Engineer: The site's most distinctive residue is a leucine on one of the target's helices, with binder side chains gathered around it. The target is a STAS domain-containing protein from Adhaeribacter, possibly just one domain, and the binder is a nanobody, numbered sequentially rather than by an antibody scheme.

Target: MQIFTRLQKNSYIVALNGKLDTENAVTVQDILLEALLLDTKEVMVDCEGLEDVSPSSLKSFVSTIRNLQQNRIGVVLIGVSQALNELFSVIGLNDFTRRLPSSVLISDDSLVDLYFCEL

Starting nanobody: QVQLQESGGGLVQPGGSLRLSCIASGRTSGIIAMGWFRQVPGKERTFVSGISWPLGIKYYVNSVKGRFTISRDRAKNTVYLQMNSLKPEDTAVYYCAALDGVTLPVYWGQGTQVTVSS

Backbone model:
Amino acid sequence: MQIFTRLQKNSYIVALNGKLDTENAVTVQDILLEALLLDTKEVMVDCEGLEDVSPSSLKSFVSTIRNLQQNRIGVVLIGVSQALNELFSVIGLNDFTRRLPSSVLISDDSLVDLYFCEL
Amino acid sequence: QVQLQESGGGLVQPGGSLRLSCIASGRTSGIIAMGWFRQVPGKERTFVSGISWPLGIKYYVNSVKGRFTISRDRAKNTVYLQMNSLKPEDTAVYYCAALDGVTLPVYWGQGTQVTVSS
């Protein structure tokens, strides 16, 4: 799993590349939850590189996103594959997230702190 | 059950430097991030800088980038804010904040005054 983060004025962007499994689930959860300290109104989870989500990690991922929404942080999922979209629909994730088809609309006013996590 | 204690505030001339410190005590094992906010009287508290506690990822608001540097000492449960090239608009009460990843509350310090004035 490779993870990239960027803090913009109104958005915290987290790109997930690879497979979400039990070895990286806590790290992904913690990175997403950091939005609660970063004074942001929106978290954008870029799933374009998200290849798979293990069943054991899915509950943690959903719970994290629900916690963000419950704290008035909007959650946008970007570029979710058809297979993952079917999985996310079955577990009810669509009820409290918004969707974007691609990350190309994100501003390039990037003071980007890229974090690589080899998980 | 996390207590935060800031130090290092004071009065400084424009262009000067200060180093803020914040030590966390109590049940600190759940902390996943720490950071700094500031508040000017009559306005809401606003984000300045944050650091991921286990990962070391650093975040800054645009107005302080290149002037402020956040760092940590995990062994001492301490976060630092090195503030260089200070401007009058940096004048505020600075608050330390800590995020507990288990219970999700943000804990706050009592604040330390920073005054940038000629």

Where do they meet?

Analyst: Every structure and binding outcome here is computed, not measured. That leucine is the target's Leu37, met by the binder's Ala33 in CDR1, Phe37 in the framework and Leu99 in CDR3. In CDR2, the binder's Tyr59 reaches the target's strands. Each trial is compared with the reference, the best design so far.

Engineer: Hypothetically, would editing Pro54 to His in CDR2 make binding worse or better?

Analyst: Better, by prediction, so this becomes the reference. Neither residue holds a steady contact with the target, and the binder's Ser52 even loses a hydrogen bond to the target's Glu34. The contacts don't explain the gain, though replacing proline may let the loop settle differently.

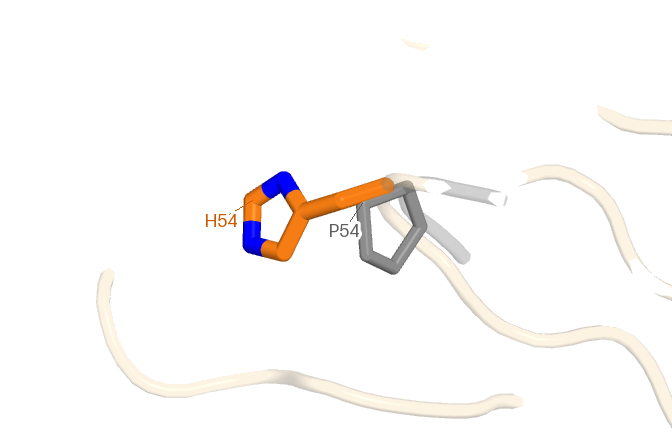
Pro54 to His, with no target residue close enough to draw; close-ups show old side chains in gray, new ones in orange and target residues in blue. These views use one predicted model apiece and draw its polar contacts as dashes; the text counts only contacts that most of the models share.

Engineer: Is Gly101 to Ala in CDR3 expected to enhance or reduce affinity?

Analyst: It is expected to do neither, and the reference stays. Glycine grazes the target's Leu33, while alanine grazes the target's Asp30. The added methyl seems to find little to pack against.

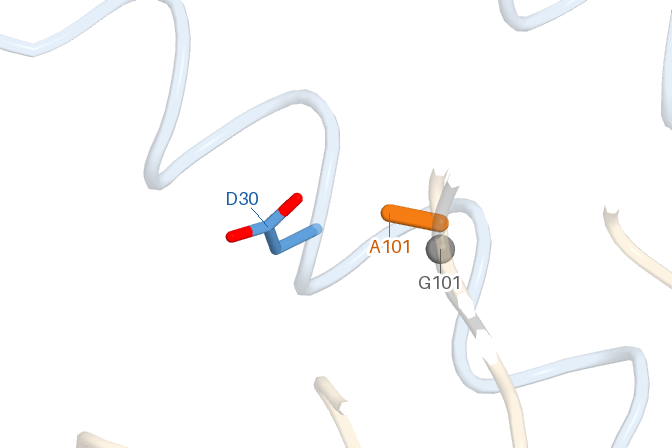
Gly101 to Ala, beside the target's Asp30.

Engineer: Does Leu99 to Asn in CDR3 compromise recognition of the target?

Analyst: Yes, predicted recognition suffers severely, so leucine stays. It lies against the target's Glu34, Leu36 and Leu37, whereas the asparagine variant has no reliable binding arrangement. The residues are similar in size, so the likely problem is a polar amide against a largely hydrophobic patch.

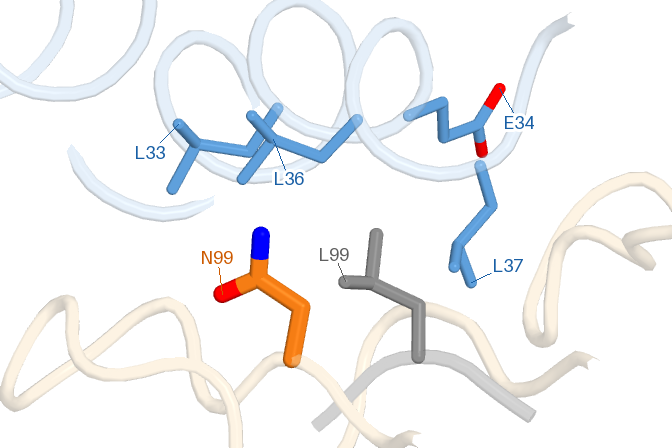
Leu99 to Asn, with the target's Leu33, Glu34, Leu36 and Leu37.

Engineer: Would binding be worse or better with Tyr59 to Val in CDR2, plus Ala98 to Arg and Leu104 to Asn in CDR3?

Analyst: Far worse in the model, and none is kept. Tyr59 hydrogen-bonds to the target's Thr5 and Tyr12 and rests against Leu7, Tyr12 and Leu38; valine reaches only Leu37. Arg98 loses alanine's light touch on Leu37. Asn104 keeps the target's Leu36 and hydrogen-bonds to Asn67, but gives up Leu33.

The nanobody also shifts, weakening its framework packing. New polar contacts apparently don't compensate, though no single edit can be blamed.

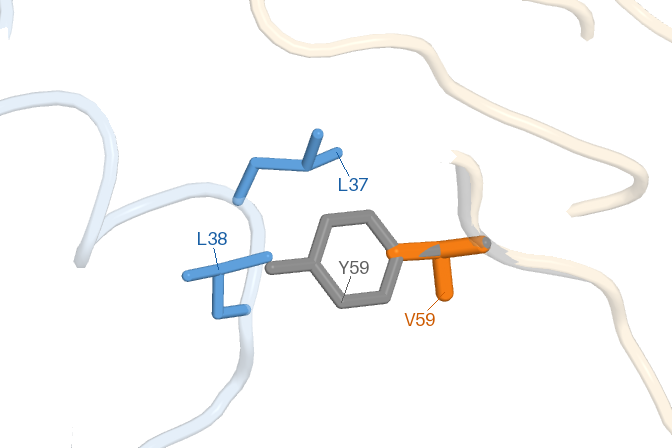
Tyr59 to Val, with the old binder laid onto the new pose, near the target's Leu37 and Leu38.

Engineer: Should Gly35 to Asp in CDR1 raise or lower affinity?

Analyst: It is expected to lower it sharply, so glycine stays. Gly35 just brushes the target's Leu37, and with aspartate the model cannot place the binder confidently. A carboxylate there probably crowds the leucine and buries an unpaired charge.

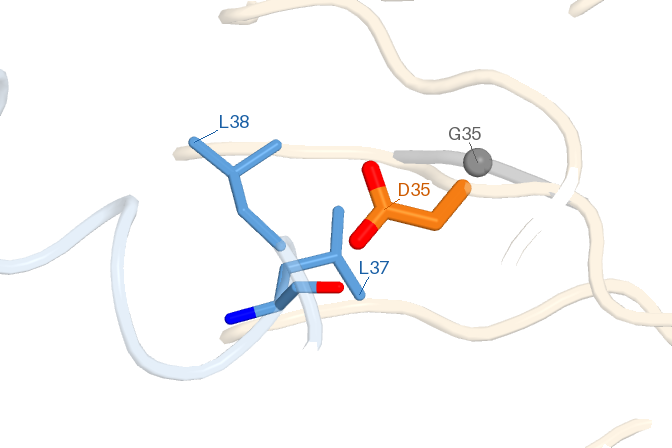
Gly35 to Asp, laid onto the earlier design's pose, near the target's Leu37 and Leu38.

Engineer: Does Leu55 to Asn in CDR2 impair recognition?

Analyst: Yes, predicted recognition is plainly poorer, and the edit is dropped. Leucine contacts the target's Ile31, while asparagine sits against Cys117 instead. The binder's Ser52 regains its hydrogen bond to the target's Glu34, but that seems a poor exchange for hydrophobic packing.

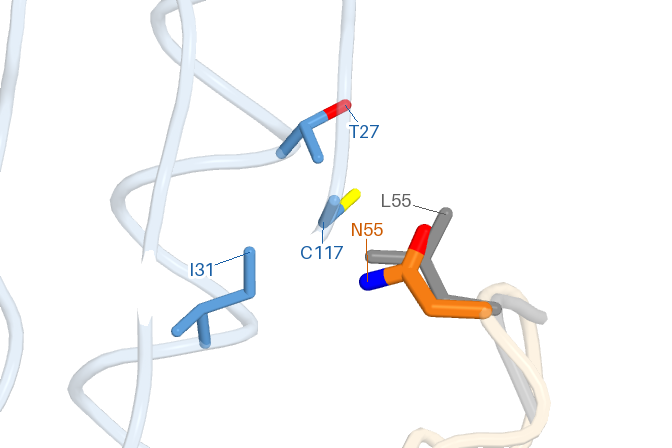
Leu55 to Asn, with the target's Thr27, Ile31 and Cys117.

Engineer: Hypothetically, would Ala33 to Val in CDR1, with Ile57 to Thr and Tyr59 to Asp in CDR2, hinder or help binding?

Analyst: They are predicted to hinder it greatly, so the reference stands. Originally, alanine skims the target's Glu34 and Leu37, isoleucine leans on Tyr115, and tyrosine bridges to the strands. The variant has no dependable pose. Added bulk near the helix or greater polarity near the strands could each be responsible.

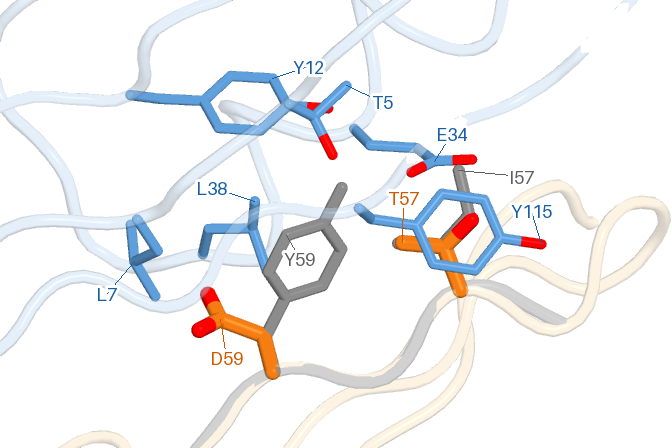
Tyr59 to Asp and Ile57 to Thr, laid onto the earlier design's pose, with the target's Thr5, Leu7, Tyr12, Glu34, Leu38 and Tyr115.

Engineer: Are Gly30 to Asn in CDR1, Leu55 to Val in CDR2 and Val106 to Ile in CDR3 expected to enhance or reduce affinity?

Analyst: They are expected to enhance it, and all three enter the reference. Position 30 has no steady contact either way. Val55 trades the target's Ile31 for Cys117, as asparagine does, but stays nonpolar. Ile106 presses against the target's Leu37, where valine only skims Leu36 and Leu37, while the binder's Leu99 loses Glu34. Fuller hydrophobic packing is a plausible explanation, but the credit belongs to the set.

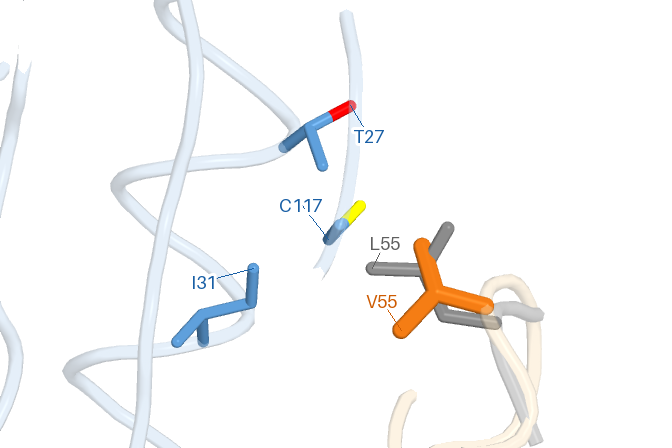
Leu55 to Val, with the target's Thr27, Ile31 and Cys117.

Engineer: Do Trp53 to Leu and Tyr59 to Glu in CDR2, with Leu104 to Val in CDR3, compromise recognition?

Analyst: Yes, heavily, according to the prediction, and none carries forward. Leu53 loses tryptophan's faint contact with the target's Glu34. Glu59 still meets the target's Leu7 and Leu38, but loses Thr5, Tyr12 and Tyr115, hydrogen bonds included. Val104 hardly reaches Leu36 and Asn67, and misses Leu33. Both the strand and helix contacts thin out, which may explain the drop.

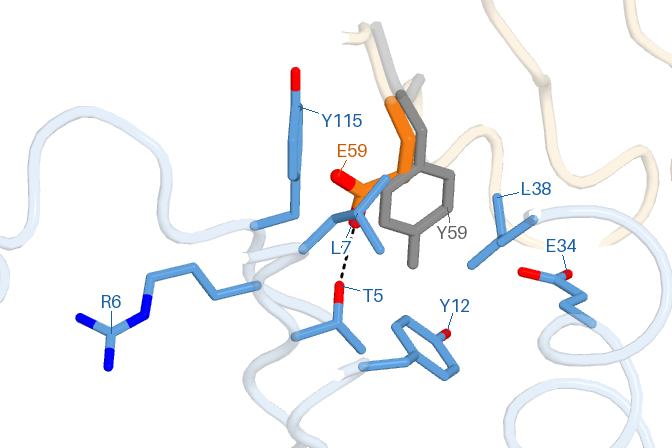
Tyr59 to Glu, with the target's Thr5, Arg6, Leu7, Tyr12, Glu34, Leu38 and Tyr115.

Engineer: Would Ala97 to Phe, Gly101 to Ser and Leu104 to Lys, all in CDR3, make binding worse or better?

Analyst: Predicted binding is far worse, so all are discarded. Ala97 and Gly101 lightly touch the target's Leu37 and Leu33 respectively, and Leu104 nestles against Leu33, Leu36 and Asn67. No convincing complex emerges for the variant. The phenyl ring may be too large, or lysine's charge may suit those leucines poorly.

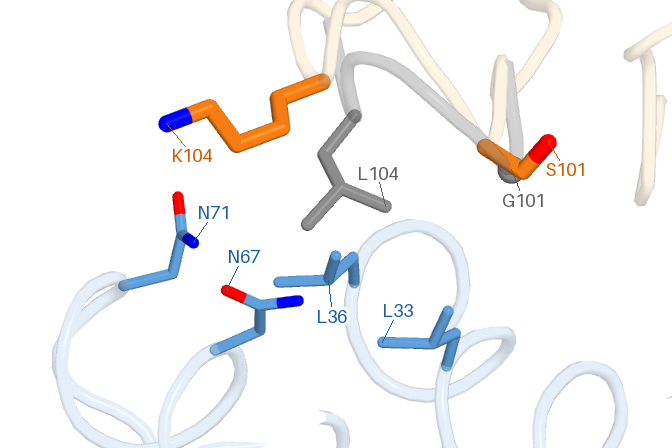
Leu104 to Lys and Gly101 to Ser, laid onto the earlier design's pose, with the target's Leu33, Leu36, Asn67 and Asn71.

Engineer: Is Ile106 to Leu in CDR3 likely to enhance or reduce affinity?

Analyst: Neither is expected, so isoleucine stays. Both isomers rest on the target's Leu37, although the binder's Phe37 loses its own contact with that residue. The position appears to tolerate either branching pattern.

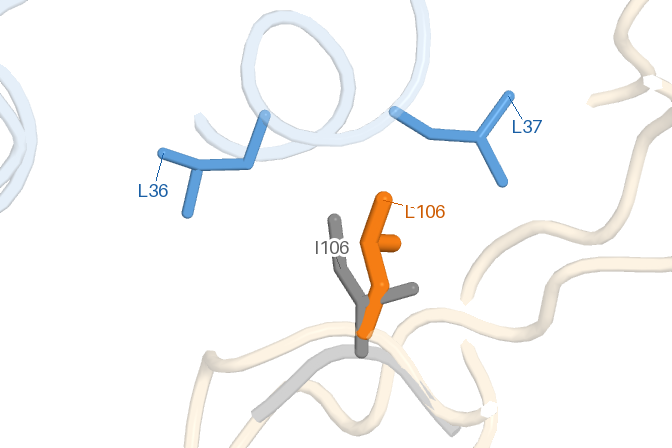
Ile106 to Leu, with the target's Leu36 and Leu37.

Engineer: Does Ser52 to Lys in CDR2 compromise recognition?

Analyst: Yes, modelled recognition is much worse, and serine stays. In the current reference, Ser52 has a backbone hydrogen bond with the target's Glu34; with lysine, the binder's placement becomes uncertain. Opposite charges might look attractive, but so close an approach probably leaves no room for a long side chain.

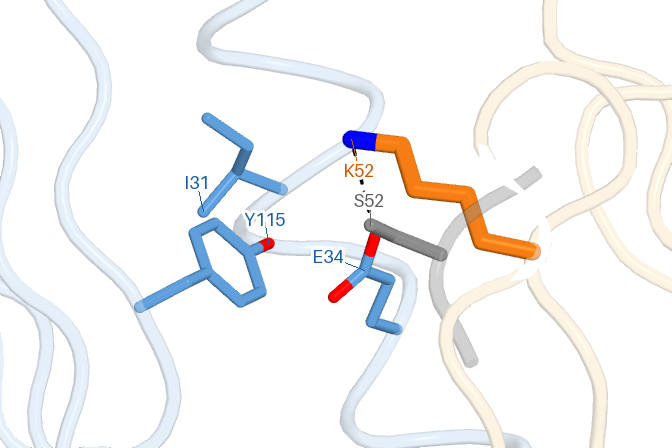
Ser52 to Lys, with the target's Ile31, Glu34 and Tyr115.

Engineer: Hypothetically, is binding worse or better with Gly35 to Leu in CDR1, plus Leu104 to Tyr and Ile106 to Thr in CDR3?

Analyst: Far worse, by prediction, leaving the reference unchanged. The original residues line the target's helix, Gly35 and Ile106 at Leu37 and Leu104 at Leu33 and Leu36. The variant yields no trustworthy pose. Both leucine and aspartate at position 35 would fit a shortage of space, but here the bulkier tyrosine and more polar threonine are also suspects.

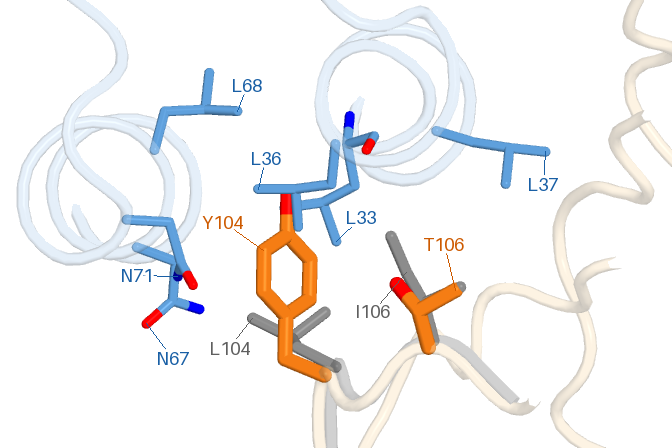
Leu104 to Tyr and Ile106 to Thr, laid onto the earlier design's pose, with the target's Leu33, Leu36, Leu37, Asn67, Leu68 and Asn71.

Engineer: Should Ala33 to Ile in CDR1, with Val55 to Tyr and Tyr59 to Trp in CDR2, enhance or reduce affinity?

Analyst: A large reduction is expected, and none is retained. Ala33 fits against the target's Glu34, Val55 against Cys117 and Tyr59 against the strands, while the variant cannot be positioned with confidence. Every replacement is larger, so crowding is plausible, and tryptophan also lacks tyrosine's hydroxyl.

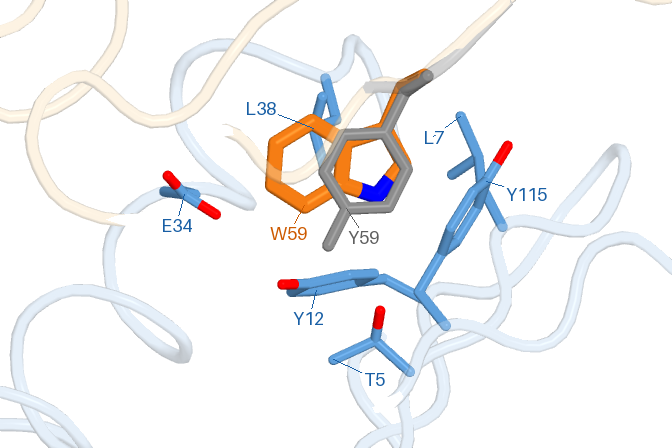
Tyr59 to Trp, laid onto the earlier design's pose, with the target's Thr5, Leu7, Tyr12, Glu34, Leu38 and Tyr115.

Engineer: Does Ala97 to Val in CDR3 compromise recognition?

Analyst: No, predicted recognition is essentially unaffected, and alanine stays. Valine turns a glancing contact with the target's Leu37 into real packing, but the binder's Ile106 loses its hold there. One contact seems simply to replace another.

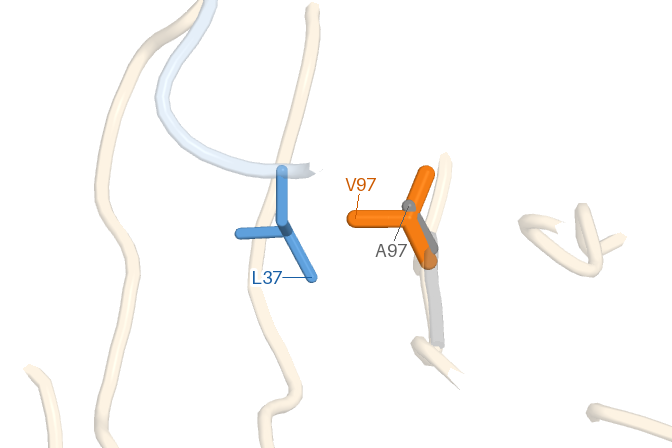
Ala97 to Val, beside the target's Leu37.

Engineer: Would Tyr59 to Phe in CDR2, with Leu99 to Lys and Leu104 to Val in CDR3, make binding worse or better?

Analyst: Far worse in the model, so the reference holds, and the variant has no credible pose. Phenylalanine lacks the hydroxyl for bonding to the target's Thr5 and Tyr12, lysine brings charge to where Leu99 meets Leu36 and Leu37, and valine shortens the reach toward Leu33. Since asparagine alone at position 99 is so damaging, lysine is a reasonable suspect, but it isn't isolated.

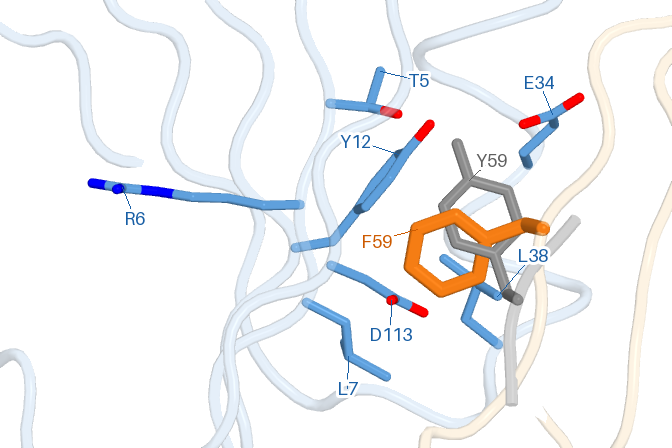
Tyr59 to Phe, with the target's Thr5, Arg6, Leu7, Tyr12, Glu34, Leu38 and Asp113.

Engineer: Which design comes out best overall?

Analyst: The one carrying Gly30 to Asn, Pro54 to His, Leu55 to Val and Val106 to Ile. It is predicted to bind far better than the starting nanobody, with a confidently modelled interface.

Final nanobody: QVQLQESGGGLVQPGGSLRLSCIASGRTSNIIAMGWFRQVPGKERTFVSGISWHVGIKYYVNSVKGRFTISRDRAKNTVYLQMNSLKPEDTAVYYCAALDGVTLPIYWGQGTQVTVSS

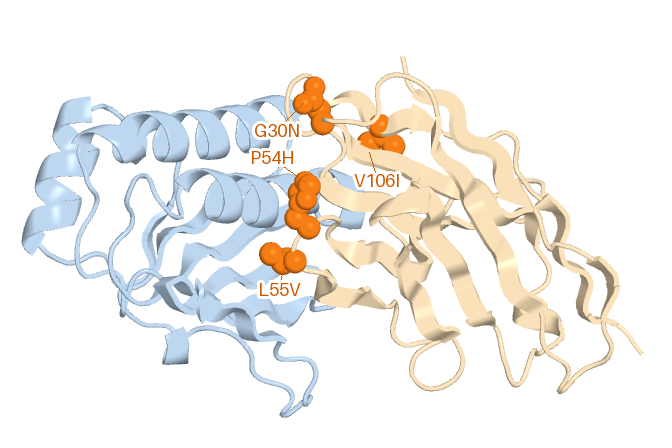
The whole final complex, with the target in pale blue, the binder in pale orange and side chains that differ from the start as orange spheres.

Engineer: So what does this target want from a binder?

Analyst: The predictions favor hydrophobic cover over the target's Leu33, Leu36, Leu37 and Leu38. The binder supplies Leu99, Leu104 and isoleucine or leucine at 106, supported by Ile32 and the framework's Phe37 and Phe47.

At the target's strands, they favor the binder's Tyr59, with a ring for packing and a hydroxyl for Thr5 and Tyr12. Nearby, the binder's Val55 meets Cys117, Ile57 and the Lys58 backbone meet Tyr115, and Lys65 forms a salt bridge with Asp113. The evidence for Tyr59 and Leu104 is indirect, since they only change alongside other edits.

His54 is favored without an evident contact. Close to the target's helix, the predictions favor keeping the binder's Gly35 and Ser52 small, and probably Ala33 too. Avoid bulk or charge at those tight spots, and avoid giving up hydrophobic packing at 55 or 99 for a polar side chain.